# Reading a minibinder's interface with a thioesterase

Target, a Pseudomonadota thioesterase (possibly one domain of it): MTPFEGHDGTYSAPVTLADRKVPAEWIDYNGHMNVAYYIMAIDQALDQFLEDELGIGEAHAARVRQGPYALQSHVQFLGELLEGASFSVSVRLIDCDAKRMHVFLELHSDGSLAATCEQMLMNVDLETRRSTPYPDWAQSRMAVMLEAHSTLERPAQLGAAIGIRRKV

Starting binder, 74 residues: MEEESVEEITLDDVDFGGNSFSIIFSKESYDDDYYLKSVTIRYNPDDLDFRPYYRKLVVELIIKLLEEKFIYFR

Predicted complex (target, then binder):
């Protein structure tokens, strides 16, 4: 695919975002990362992924008055993080069509899987309040990403209830 | 007897930030302690009054619900 601003048009499988540290604000009374902030950390990583890897993040959404709709989210909590722990989030595209993305995110700390998140995202036009296709250039990027990510083994945590169903 | 068990808690028609959600908590018990295993969130499709920050509303909702249910999630 054609490169775009700051991007060579290819994708790692999975896409891994830069390392972060657990801030003190996210720590509960027992010294562990509050589980709700796992969801926040994953959401922030998803925003960055949409922005940097596909060009359909916050800037695009504000400009075209379209935004992502999380129709379903399934989060699993697998390990505890302490204040100051380093973690990273990876994102894998499981499936997509003109209007939807099925994504799977993993949160890792010190080489251990600490959480997973499976989401179904829908592109929504704010003016019509209906689903609308992603731009053709975004669909092309998703197709490249999906091909690169199709080589990955299916995660054990991937739930059966989330997916794009295609009726014949 | 020590036994591992999984329980689900379902909250239907949760109104938050002008949106309707269905939320399922799955928790695991060991020796009378409970640990949050998973959270499933479905945005109810009949409410298409889409707002740019609805994903962050989900985080706020989860924090609120965990605070209200804290004694069940150790």

The site combines an exposed strand edge around target L71 to F77, a patch around target Y69, V124 and R129, and a helical face running from target V35 to D47. Binder residues 36 to 43 pair with the strand, the following loop covers the patch, and the binder's helix lies against the helical face.

All structures and binding effects here come from computation, not laboratory measurement. Each trial edits the incumbent, the best binder so far.

## The strand beside target H74

Trial 1. In which direction do Y35R, T40S and F73K shift affinity?

Result: Upward; affinity likely rises, and this becomes the incumbent. Binder S40 keeps threonine's hydrogen bond to target H74, so the methyl group seems dispensable. Binder positions 35 and 73 make no steady contact before or after. The pose shifts, bringing binder Y43 against target Q72 and S73 but costing binder R55 its salt bridge to target D47. No single edit can take the credit.

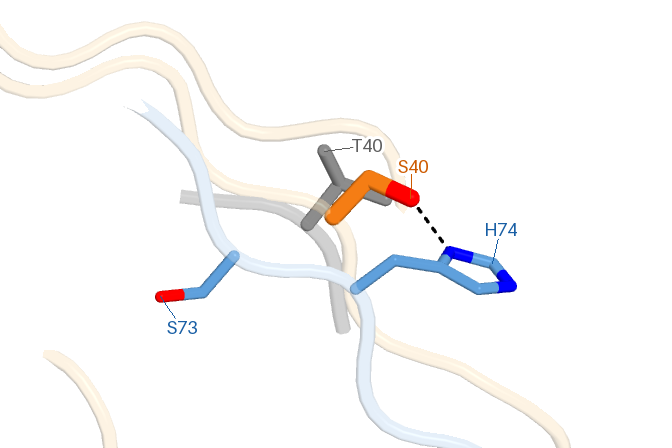
T40S near target S73 and H74, with the old side chain gray, the new one orange and target residues blue. Only one of the repeated predictions is pictured each time, with dashes for its possible hydrogen bonds; a bond that most other predictions lack is treated as absent in the text.

Trial 2. Should I expect S38W and D46Y to leave binding intact, or change it?

Result: Change it, for the better, by prediction; both edits carry forward. Serine on the binder's strand touched only target Q76, whereas the broad tryptophan ring also covers target H74, a plausible benefit. In the binder's loop, Y46 loses aspartate's backbone hydrogen bond to target R129. The pose moves again, restoring binder R55's bridge to target D47.

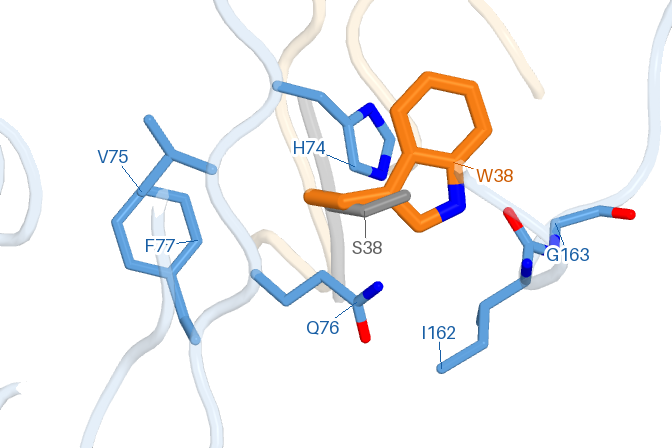
S38W with target H74, V75, Q76 and F77.

Trial 3. How would binding shift if the binder took on S26E, S40H and L66K?

Result: It would probably weaken sharply, so the incumbent stays. No reliable pose emerges. Binder S26 had no steady contact, but histidine at 40 may crowd its partner, target H74, and lysine at 66 puts a charge where leucine met nonpolar target V35 and A36.

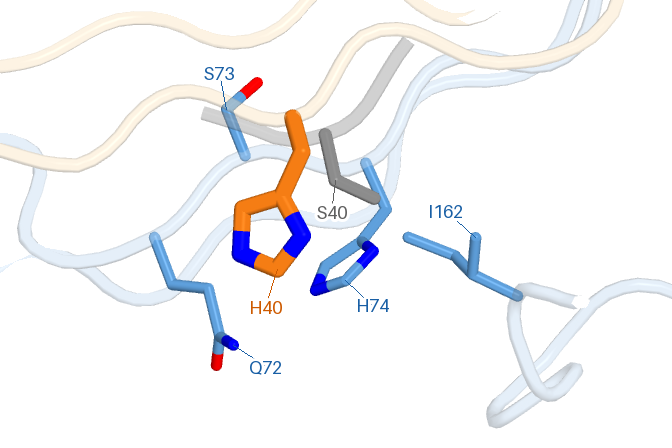
S40H with target Q72, S73 and H74.

## The loop and helix

Trial 4. Which way do Y54I and I63V move affinity?

Result: Downward; affinity likely drops steeply, and both edits are discarded. The binder can no longer be placed with confidence. Its loop residue Y54 rested on target A70, and its helix residue I63 on target A36 and Y37. Both replacements are smaller and may leave gaps.

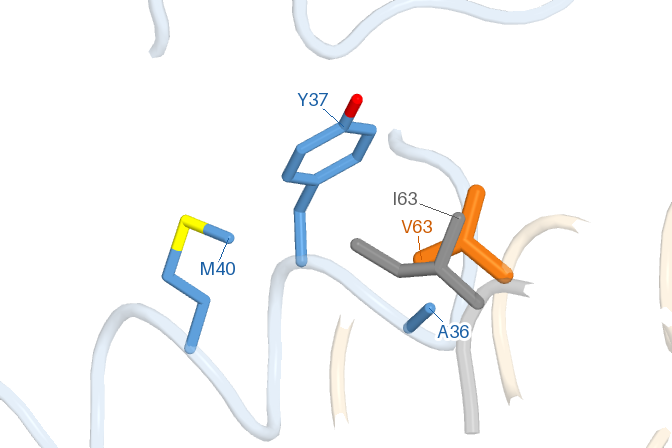
I63V with target A36, Y37 and M40.

Trial 5. Will F50Y, P52Y and L66F preserve binding, or alter it?

Result: Alter it, for the worse, in the model; the incumbent stands. Binder F50 lay against target Y69, V124 and R129. Tyrosine keeps R129 but trades the others for target L126, perhaps because its hydroxyl fits the patch poorly. Binder F66 leaves target V35 and A36 for N34, while position 52 makes no steady contact either way.

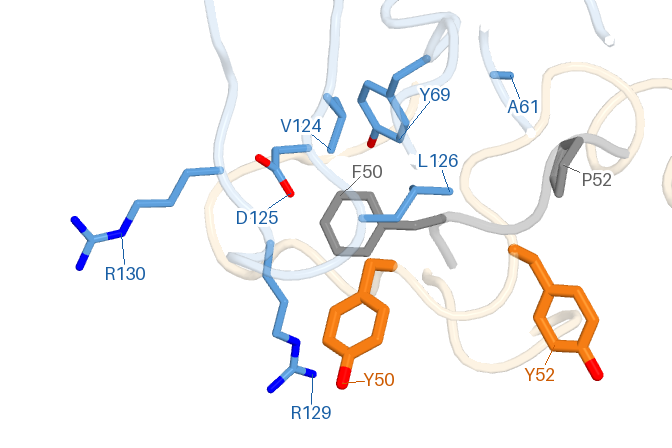
F50Y and P52Y with target Y69, V124, L126 and R129.

Trial 6. What would happen to binding with S40A, R51I and R55W?

Result: It would likely weaken greatly, and nothing is kept. The complex has no dependable arrangement. Alanine lacks the hydroxyl that binder S40 offered target H74, and tryptophan cannot replace binder R55's salt bridges to target D43 and D47. Binder R51 only grazed target Y69, so the other losses are likelier causes.

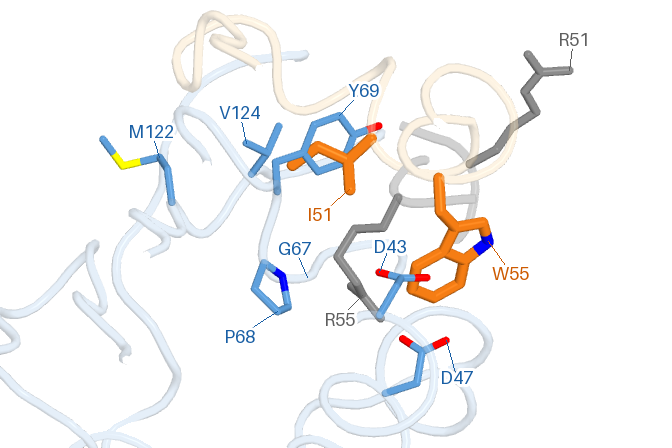
R55W and R51I, overlaid on the earlier pose, with target D43, D47 and Y69.

## The strand pairing

Trial 7. In which direction do V39I and I41T push affinity?

Result: Downward; affinity likely falls, and the incumbent remains. Both binder residues keep their backbone pairing. I39 adds side-chain contact with target V75, and T41 adds a hydrogen bond to target S73. These local gains do not explain the decline, though the pose shifts and binder I63 leaves target Y37.

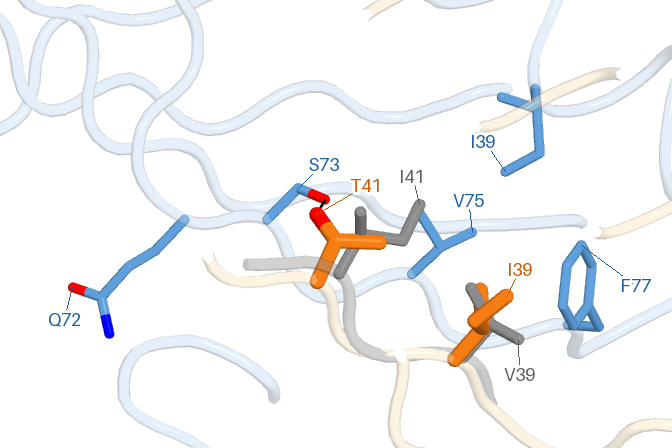
V39I and I41T with target S73, V75 and F77.

Trial 8. Should I expect S40R, I41Q and F50L to leave binding as it is?

Result: No; it is predicted to become much worse, and the edits are dropped. No trustworthy pose is found. Long polar side chains replace the binder residues bonded to target H74 and S73, while leucine removes the ring that lay on target Y69 and V124. Any of these could be responsible.

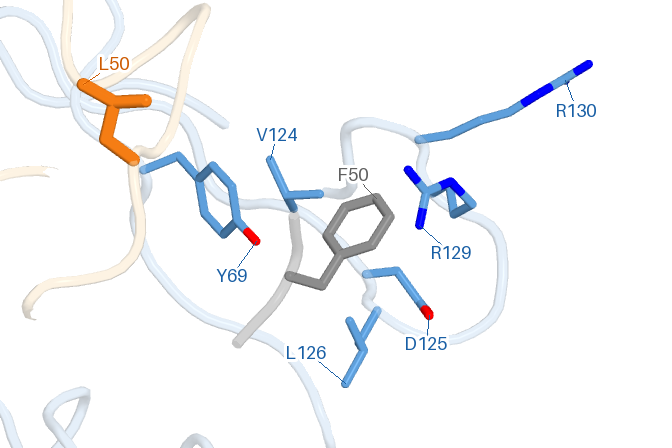
F50L, overlaid on the earlier pose, with target Y69, V124 and R129.

Trial 9. How would binding respond to L36V, V39I and K56R?

Result: It would probably strengthen, making this the incumbent. Binder V36 still meets target V35 and F77, and I39 retains valine's contacts. On the binder's helix, R56 brushes target M40 and Q44 where lysine brushed D43. The gain may come from the shifted pose, in which binder F50 reaches target L71 and forms a backbone hydrogen bond with target R129. V39I also appeared in trial 7, so its own effect is unclear.

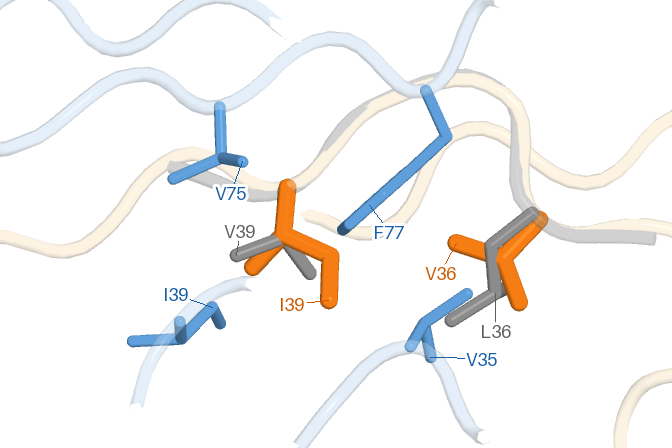
V39I and L36V with target V35, V75 and F77.

Trial 10. Which way do I39V, Y43P and K73F shift affinity?

Result: Downward; affinity likely drops a long way, and the incumbent holds. The pose becomes uncertain. Binder V39 and F73 were tolerated earlier, which casts suspicion on proline: it has no backbone NH and suits strands poorly, just where binder Y43 paired with target L71.

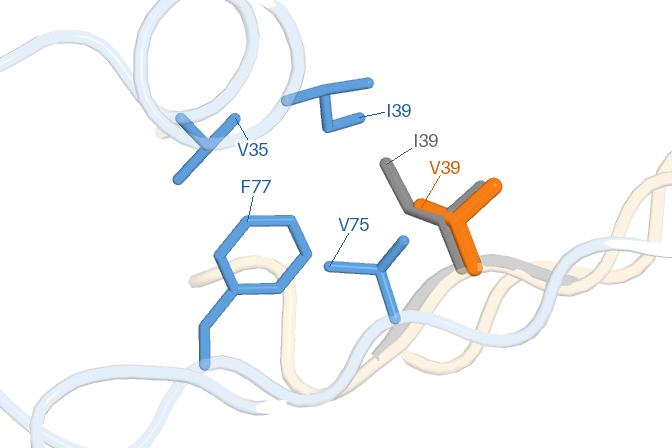
I39V with target V35, V75 and F77.

## The loop beside target R129

Trial 11. Will I39L, F50D and V59L leave binding intact, or change it?

Result: Change it, much for the worse, by prediction; none carries forward. Binder D50 loses every steady contact phenylalanine made, including target Y69, L71, V124 and R129. A small charged group seems ill suited to this greasy patch. Binder L39 also loses touch with target F77, and L59 with target A36.

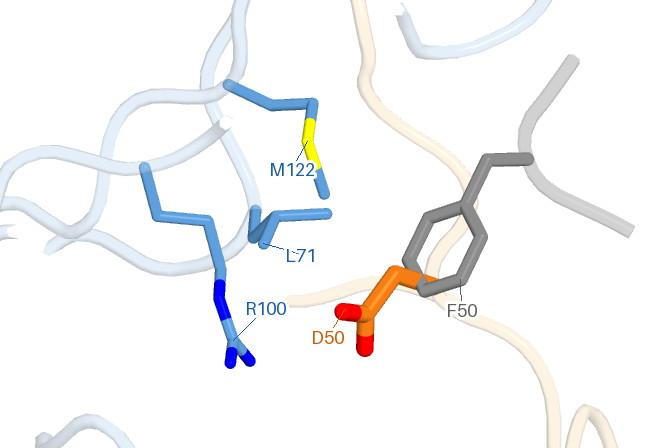
F50D, with the old binder overlaid on the new pose, near target L71, R100 and M122.

Trial 12. How would binding shift with R51M and R56A?

Result: It would likely weaken substantially, so the incumbent is retained. Binder M51 keeps the backbone hydrogen bond to target Y69 and removes a positive charge near target R129, which looks helpful. Binder A56 skims target D43 instead of M40 and Q44. Yet binder D49 loses its salt bridge to target R129, and binder F50 slips off target L71 and V124, suggesting the edits unsettle the loop indirectly.

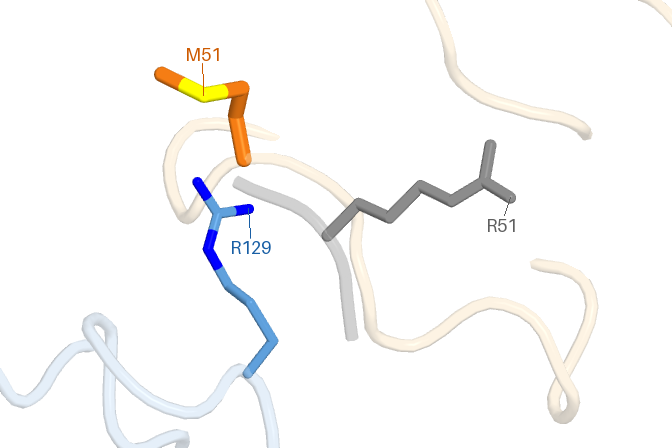
R51M, with the old binder overlaid on the new pose, near target R129.

## The ends of the strand and their neighbours

Trial 13. In which direction do V36E, Y43E and R56Q move affinity?

Result: Downward; affinity likely falls heavily, and the edits are set aside. No convincing complex forms. Glutamate may be costly against nonpolar partners: target V35 and F77 at binder position 36, and target Y69 and L71 at 43. Glutamine also removes binder R56's charge near the acidic helix.

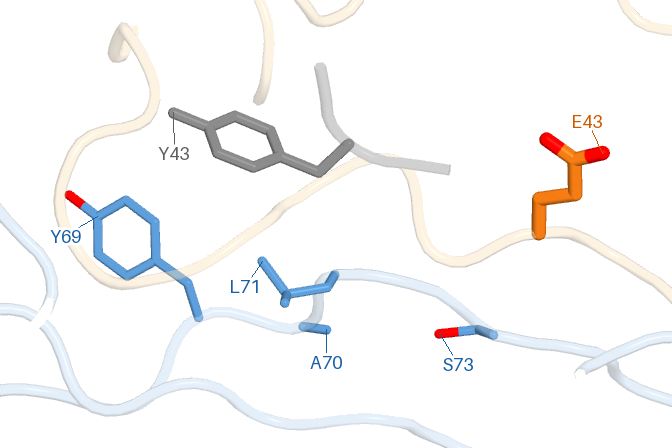
Y43E, overlaid on the earlier pose, with target Y69, A70 and L71.

Trial 14. Should I expect V36H, K37R and Y53D to preserve binding, or alter it?

Result: Alter it, with a large predicted loss; the incumbent stays. The binder's placement is unresolved. Histidine brings polarity to target V35 and F77, and aspartate removes the binder ring that rested on target Y69. Binder K37 bonded to target F77 through its backbone, which arginine could also do.

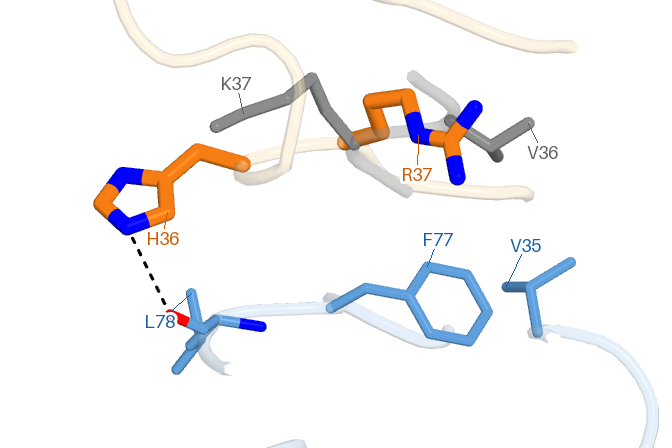
K37R and V36H with target V35, F77 and L78.

Trial 15. How would binding shift if the binder took on Y43L, D49E and L66Q?

Result: It would probably strengthen, and all three edits are kept. Binder L43 gives up target Y69 but preserves backbone pairing and side-chain contact with target L71. The longer E49 keeps the salt bridge to target R129 and also lies along it. Binder Q66 hydrogen-bonds to target N34, which leucine merely brushed. Their separate contributions are unknown.

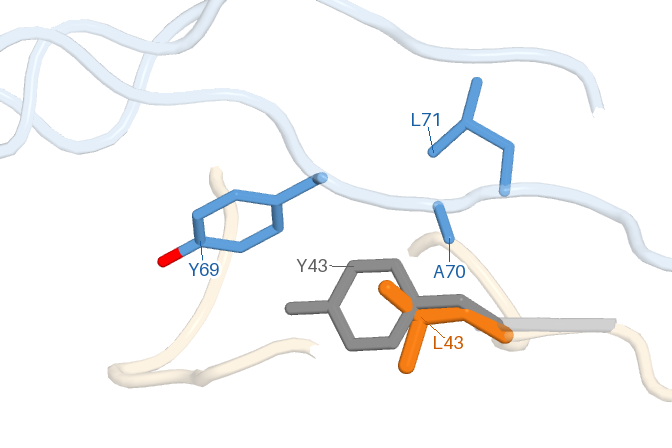
Y43L with target Y69, A70 and L71.

## What the target wants

The best design combines trials 1, 2, 9 and 15. It is predicted to bind far better than the start, with a confidently modelled interface.

Final binder: MEEESVEEITLDDVDFGGNSFSIIFSKESYDDDYRVKWISIRLNPYDLEFRPYYRRLVVELIIKLQEEKFIYKR

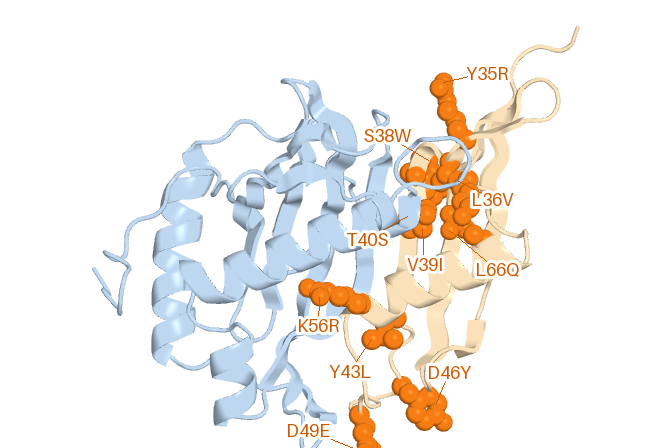
The final complex, with the target pale blue, the binder pale orange and side chains that differ from the start as orange spheres.

The predictions favor an unbroken strand pairing binder positions 37, 39, 41 and 43 with target F77, V75, S73 and L71. Along it, they favor nonpolar side chains at 36, 39, 41 and 43, tryptophan at 38, and a small hydroxyl at 40 for target H74.

In the binder's loop, they favor phenylalanine at 50 against target Y69, L71 and V124, tyrosine at 53 and an acid at 49 for target R129. On its helix, they favor arginines at 55 and 56 facing target D43 and D47, branched nonpolar residues at 59, 62 and 63 around target A36, and glutamine at 66 for target N34.

Because edits came in groups, the warnings are inferences: avoid proline in the paired strand, charges at binder positions 36, 43 or 50, bulk or a missing hydroxyl at 40, and removing the helix's positive charges.